# Mutations in a minibinder against a bacterial STAS domain

A tyrosine sits one helical turn from a tryptophan on the target, a bacterial STAS domain-containing protein. The binder is a 65-residue helical miniprotein. All structures and binding effects described here come from computation, not measurement.

Target sequence: MLKITRVTGTGTTTLMVSGRIRAEELPDLRRSVEAEPTRDVVLDLSEVSLVDVEVVRFLLHCEMQGIRLAHCPAYVREWMVREKRPP

Starting binder: MSEEEKREERRELRREFNELDREFERLEREVRSRPSGGKYSDADLDRMEALQQRMFKILERMDAL

Each mutant is compared with the reference, the best design so far. Mutated residues are the binder's, and the residues they contact are the target's. The first reference is the starting binder, which has no reliably modelled position on the target.

## Aspartate 42 to glutamine, leucine 45 to glutamate and glutamate 49 to leucine

These second-helix residues have no assignable contacts yet. The mutant should bind less avidly than the reference. Its placement is also uncertain, so contacts cannot explain the decline.

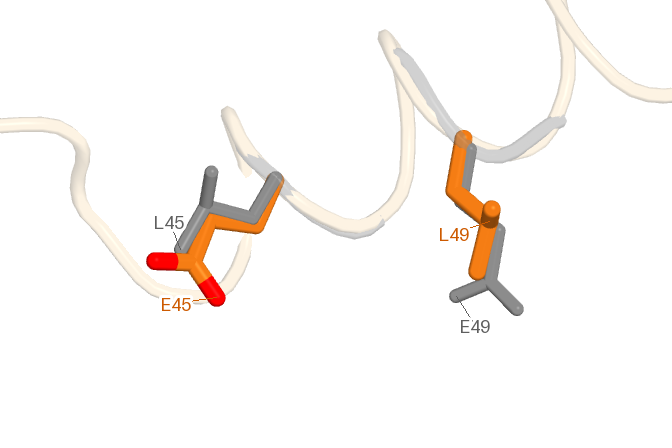
Positions 45 and 49 mutated to glutamate and leucine, with the old binder overlaid on the new pose, old side chains gray, new ones orange, and no target residue (blue in close-ups) near enough to draw. In every panel, a dashed line is a polar contact in that particular model; some don't hold up in repeat predictions, and the text doesn't count them.

## Tyrosine 40 to tryptophan

Tyr40 lies in the loop between the binder's helices, with no known partner. The mutant is predicted to bind about as tightly as the reference. The larger ring yields no dependable pose and is not kept.

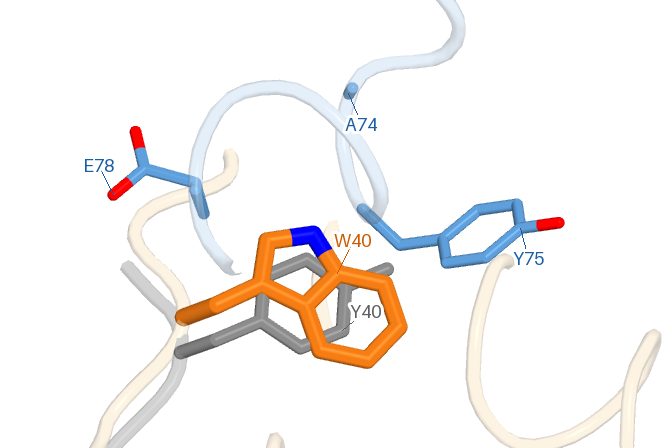
Tyrosine 40 to tryptophan, with target Ala74, Tyr75 and Glu78.

## Tyrosine 40 to tryptophan, methionine 48 to tyrosine and glutamine 52 to arginine

The loop mutation joins two in the second helix, all at positions without established contacts. The binder's modelled hold loosens. Docking stays ambiguous, and no single mutation can be blamed.

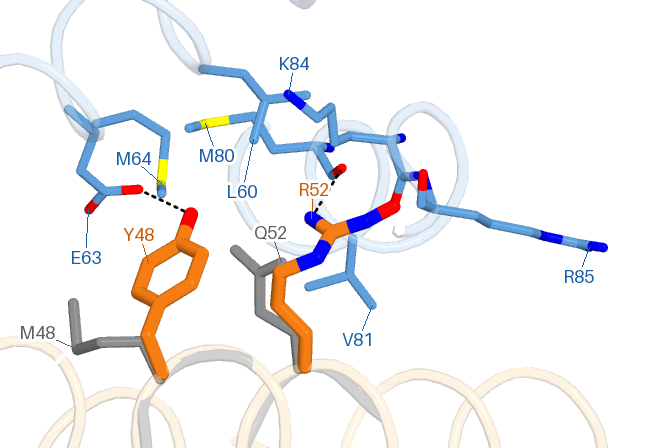
Tyrosine at 48 and arginine at 52, with the old binder overlaid on the new pose, near target Leu60, Glu63, Met64, Met80, Val81, Lys84 and Arg85.

## Tyrosine 40 to arginine

Here the loop's aromatic ring, still without a known partner, gives way to a positive charge. The model says this weakens the interface, but offers no trustworthy pose to show why.

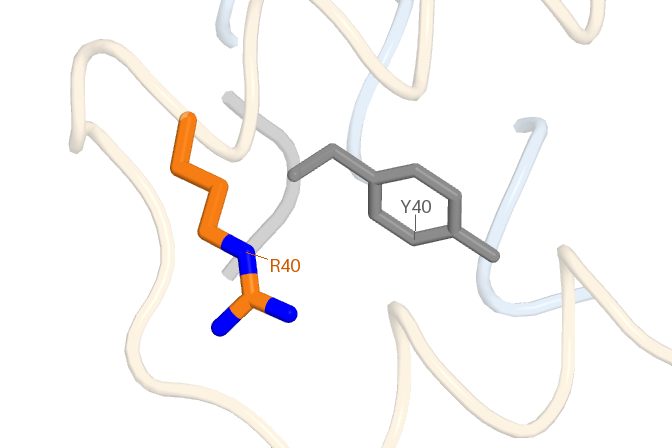
Tyrosine 40 to arginine, with the old binder overlaid on the new pose and no target residue in range.

## Phenylalanine 24 to lysine

Phe24, in the first helix, has no defined contacts. Carrying lysine, the modelled complex appears more stable, and the mutant becomes the reference.

The binder now has a well-defined pose. Lys24 hydrogen-bonds to the backbone of target Ser49 and rests against Leu50 and Tyr75. Lysine probably suits this spot because its hydrocarbon stem can cover nonpolar surface while its amine donates a hydrogen bond, which phenylalanine's ring cannot.

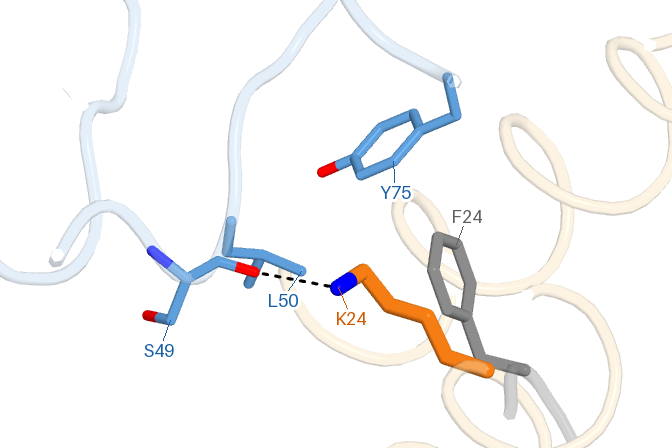
Phenylalanine 24 to lysine, with target Ser49, Leu50 and Tyr75.

## Phenylalanine 17 to glutamine and aspartate 42 to glutamine

Phe17, in the first helix, lies against target Leu50. Asp42 forms a salt bridge with Arg85 and a backbone-mediated hydrogen bond with Arg82. The mutant's predicted affinity is far lower, and the pose becomes uncertain. Losing the nonpolar ring, the negative charge or both could be responsible.

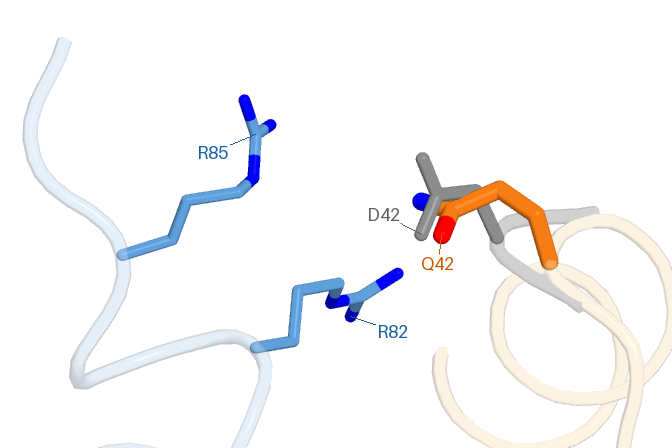
Aspartate 42 to glutamine, with target Arg82 and Arg85.

## Tyrosine 40 to tryptophan, glutamine 52 to methionine and glutamate 60 to aspartate

Tyr40 touches target Ala74, Tyr75 and Glu78. Gln52 meets Leu50 and Tyr75, hydrogen-bonding to Tyr75 and the Val51 backbone. Glu60, late in the second helix, has no lasting partner. The mutant should bind far more avidly, and all three mutations enter the reference.

Trp40 keeps the tyrosine's partners. Met52 trades the hydrogen bonds for packing against Leu50, Val51, Tyr75 and Trp79, and Asp60 forms a salt bridge with Arg22. Binder Leu45 gains contact with Tyr75, while binder Glu49 loses its salt bridge to Arg82 and binder Phe56 leaves Asp52. Filling a hydrophobic patch and adding a charge pair are plausible causes, but neither is isolated. Tryptophan alone made little difference earlier, though in a binder without a settled pose.

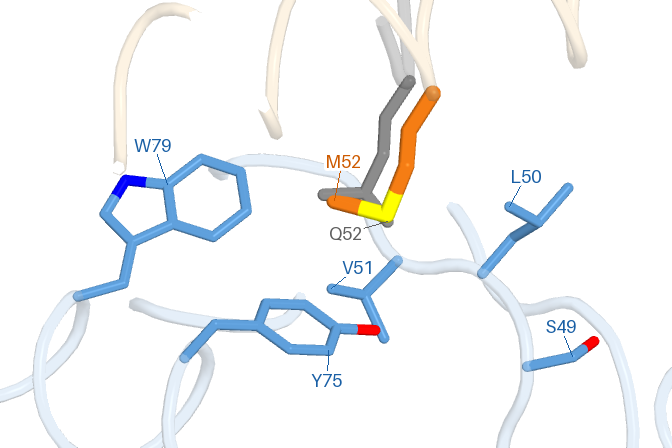
Glutamine 52 to methionine, with target Ser49, Leu50, Val51, Tyr75 and Trp79.

## Leucine 45 to glutamate

Leu45 nestles among target Tyr75, Glu78, Trp79 and Arg82. The mutant is predicted to bind much more loosely, and no reliable pose remains. A carboxylate is probably costly to bury beside aromatic rings and Glu78, even with an arginine nearby.

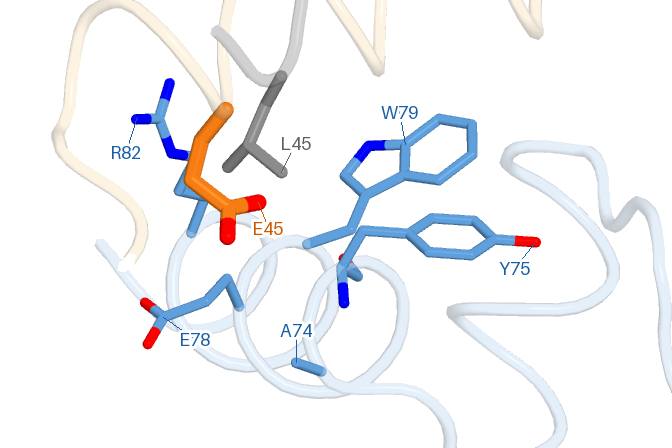
Leucine 45 to glutamate, with target Ala74, Tyr75, Glu78, Trp79 and Arg82.

## Phenylalanine 17 to isoleucine

The ring of Phe17 leans on target Leu50. With isoleucine, the computed hold loosens sharply. Ile17 makes no consistent contact, and the return of binder Glu49's bridge to Arg82 and binder Phe56's contact with Asp52 does not compensate. Hydrophobicity alone seems insufficient without the ring's reach.

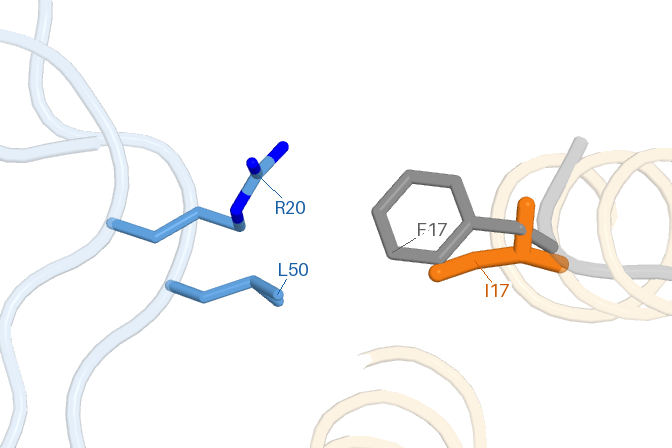
Phenylalanine 17 to isoleucine, with target Arg20 and Leu50.

## Tryptophan 40 to methionine, aspartate 42 to arginine and phenylalanine 56 to leucine

Trp40 covers target Ala74, Tyr75 and Glu78, and Asp42 engages Arg82 and Arg85. Phe56, in the second helix, contacts Arg20, Arg22, Leu50 and Val51. The model says these mutations greatly weaken the interface, leaving the pose unresolved. Arg42 would face like charges and two aromatic rings are gone, but the effects cannot be separated.

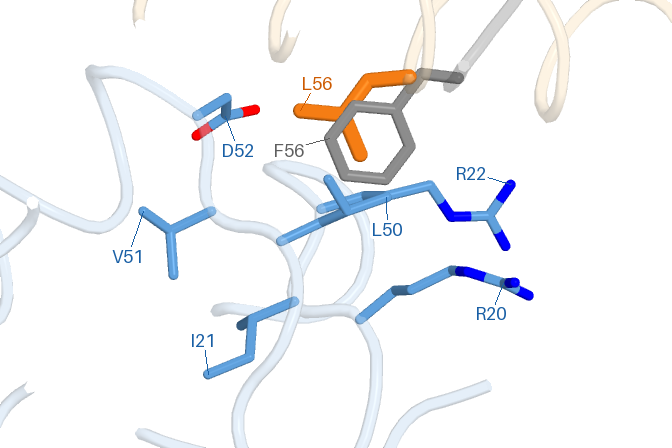
Phenylalanine 56 to leucine, with target Arg20, Ile21, Arg22, Leu50, Val51 and Asp52.

## Phenylalanine 56 to methionine

Phe56 spans target Arg20, Arg22, Leu50 and Val51. Carrying methionine, the modelled complex appears much less stable. Met56 loses Arg20 and picks up Asp52, while binder Asp60 comes near the like charge of target Glu24. A flat, rigid ring probably fits between the arginines and nonpolar residues better than a flexible chain.

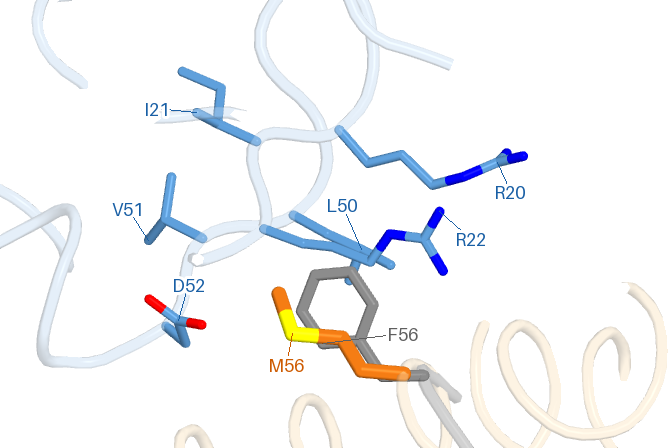
Phenylalanine 56 to methionine, with target Arg20, Ile21, Arg22, Leu50, Val51 and Asp52.

## Methionine 55 to arginine

Met55, in the second helix, touches target Leu50. The mutant's predicted affinity is far lower. Arg55 still touches Leu50, but binder Lys24 loses both Ser49 and Leu50, and binder Glu28 leaves Tyr75. Binder Glu49 and Phe56 regain Arg82 and Asp52, respectively. The bulky positive group may displace Lys24, unsettling the first helix's contacts.

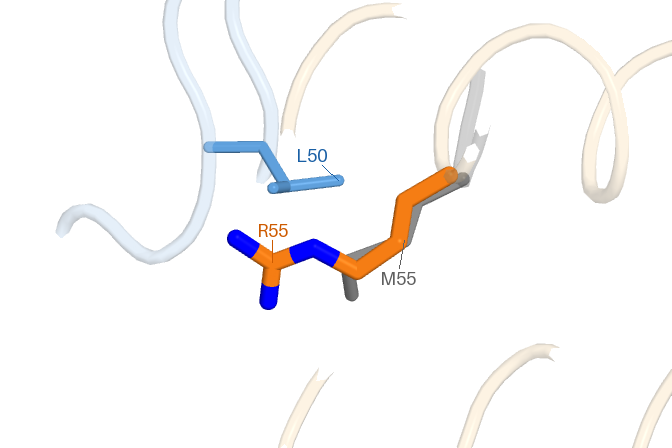
Methionine 55 to arginine, with target Leu50.

## Phenylalanine 17 to isoleucine, leucine 45 to methionine and methionine 48 to phenylalanine

Phe17 contacts target Leu50, Met48 contacts Tyr75, and Leu45 meets Tyr75, Glu78, Trp79 and Arg82. The mutant should bind far less avidly, and its placement is uncertain. Ile17 is already strongly unfavorable alone, so the other two mutations cannot be judged.

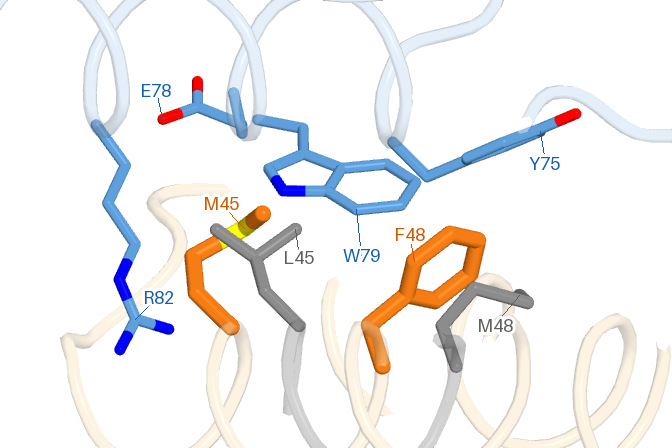
Leucine 45 to methionine and methionine 48 to phenylalanine, with target Tyr75, Glu78, Trp79 and Arg82.

## Methionine 48 to arginine, phenylalanine 56 to isoleucine and aspartate 60 to glutamate

Met48 rests on target Tyr75, Phe56 on Arg20, Arg22, Leu50 and Val51, and Asp60 pairs with Arg22. The mutant is predicted to bind much more loosely, without a dependable pose. Removing the Phe56 ring may suffice, as the methionine mutant suggests, though the other mutations could contribute.

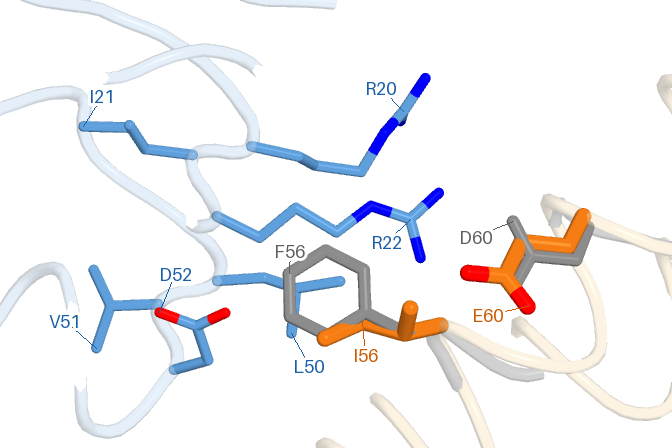
Phenylalanine 56 to isoleucine and aspartate 60 to glutamate, overlaid on the earlier design's pose, with target Arg20, Ile21, Arg22, Leu50, Val51 and Asp52.

## Asparagine 18 to glutamate and leucine 45 to isoleucine

Asn18, in the first helix, has no stable partner, whereas Leu45 meets target Tyr75, Glu78, Trp79 and Arg82. The modelled hold tightens, and both mutations join the reference.

Glu18 likewise makes no persistent contact. Ile45 keeps Glu78, Trp79 and Arg82 but leaves Tyr75, and binder Asp42 now also packs against Arg82. Isoleucine may seat this end of the helix better while staying nonpolar, but the contacts do not establish which mutation helps.

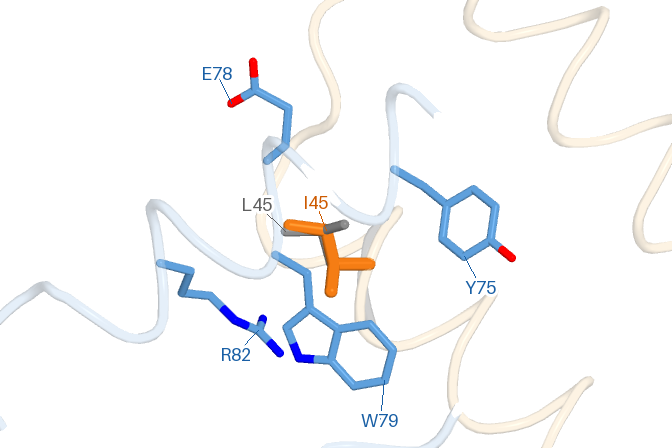
Leucine 45 to isoleucine, with target Tyr75, Glu78, Trp79 and Arg82.

## Methionine 55 to valine

Met55 still lies against target Leu50. The model says valine greatly weakens the interface. Val55 retains Leu50 and binder Glu49 regains its bridge to Arg82, but binder Phe17 loses Leu50 and binder Phe56 loses Arg20. Since arginine also disrupts other contacts, methionine's long, uncharged chain probably supports the surrounding packing.

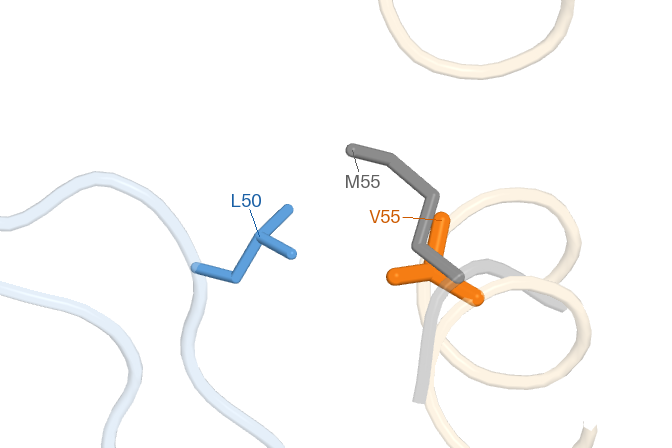
Methionine 55 to valine, with target Leu50.

## Aspartate 42 to tyrosine, methionine 52 to tyrosine and aspartate 60 to leucine

Asp42 engages target Arg82 and Arg85, Met52 contacts Leu50, Val51, Tyr75 and Trp79, and Asp60 pairs with Arg22. The modelled complex appears much less stable, with no well-defined pose. Neither replacement for aspartate can form a salt bridge, and Tyr52 may crowd the hydrophobic patch, but their shares are unknown.

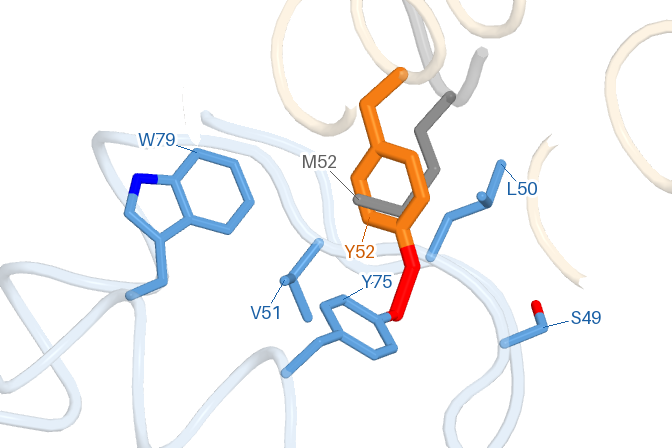
Methionine 52 to tyrosine, with target Ser49, Leu50, Val51, Tyr75 and Trp79.

## The resulting design

The best design overall carries Glu18, Lys24, Trp40, Ile45, Met52 and Asp60. It has a confidently modelled interface and is predicted to bind far better than the starting binder.

Final binder: MSEEEKREERRELRREFEELDREKERLEREVRSRPSGGKWSDADIDRMEALMQRMFKILDRMDAL

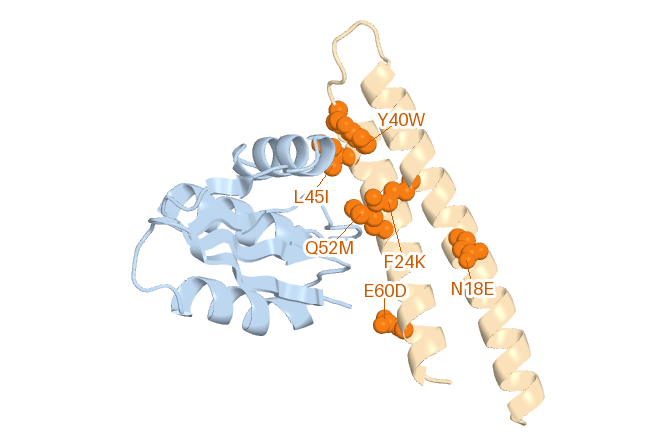
The whole final complex, with the target pale blue, the binder pale orange and side chains that differ from the start as orange spheres.

## What the target wants from a binder

The predictions favor nonpolar coverage of target Leu50, Val51, Tyr75 and Trp79. Binder Met52 spans all four, flanked by Met48 on Tyr75 and Ile45 on Trp79, while Trp40 covers Ala74, Tyr75 and Glu78. Single mutations give the clearest support for phenylalanine at binder positions 17 and 56, methionine at 55, and lysine at 24, which reaches the target's Ser49 backbone.

Around this core, the modelled interface pairs opposite charges: binder Asp42 with target Arg85, Asp46 with Arg82, Asp60 with Arg22, and Lys39 with Glu78. None of these pairs is tested alone.

The predictions argue against glutamate at binder position 45, a charged or short side chain at 55, and loss of the ring at 17 or 56. Removing the aspartates at 42 and 60 also looks risky, although that evidence comes only from combined mutations.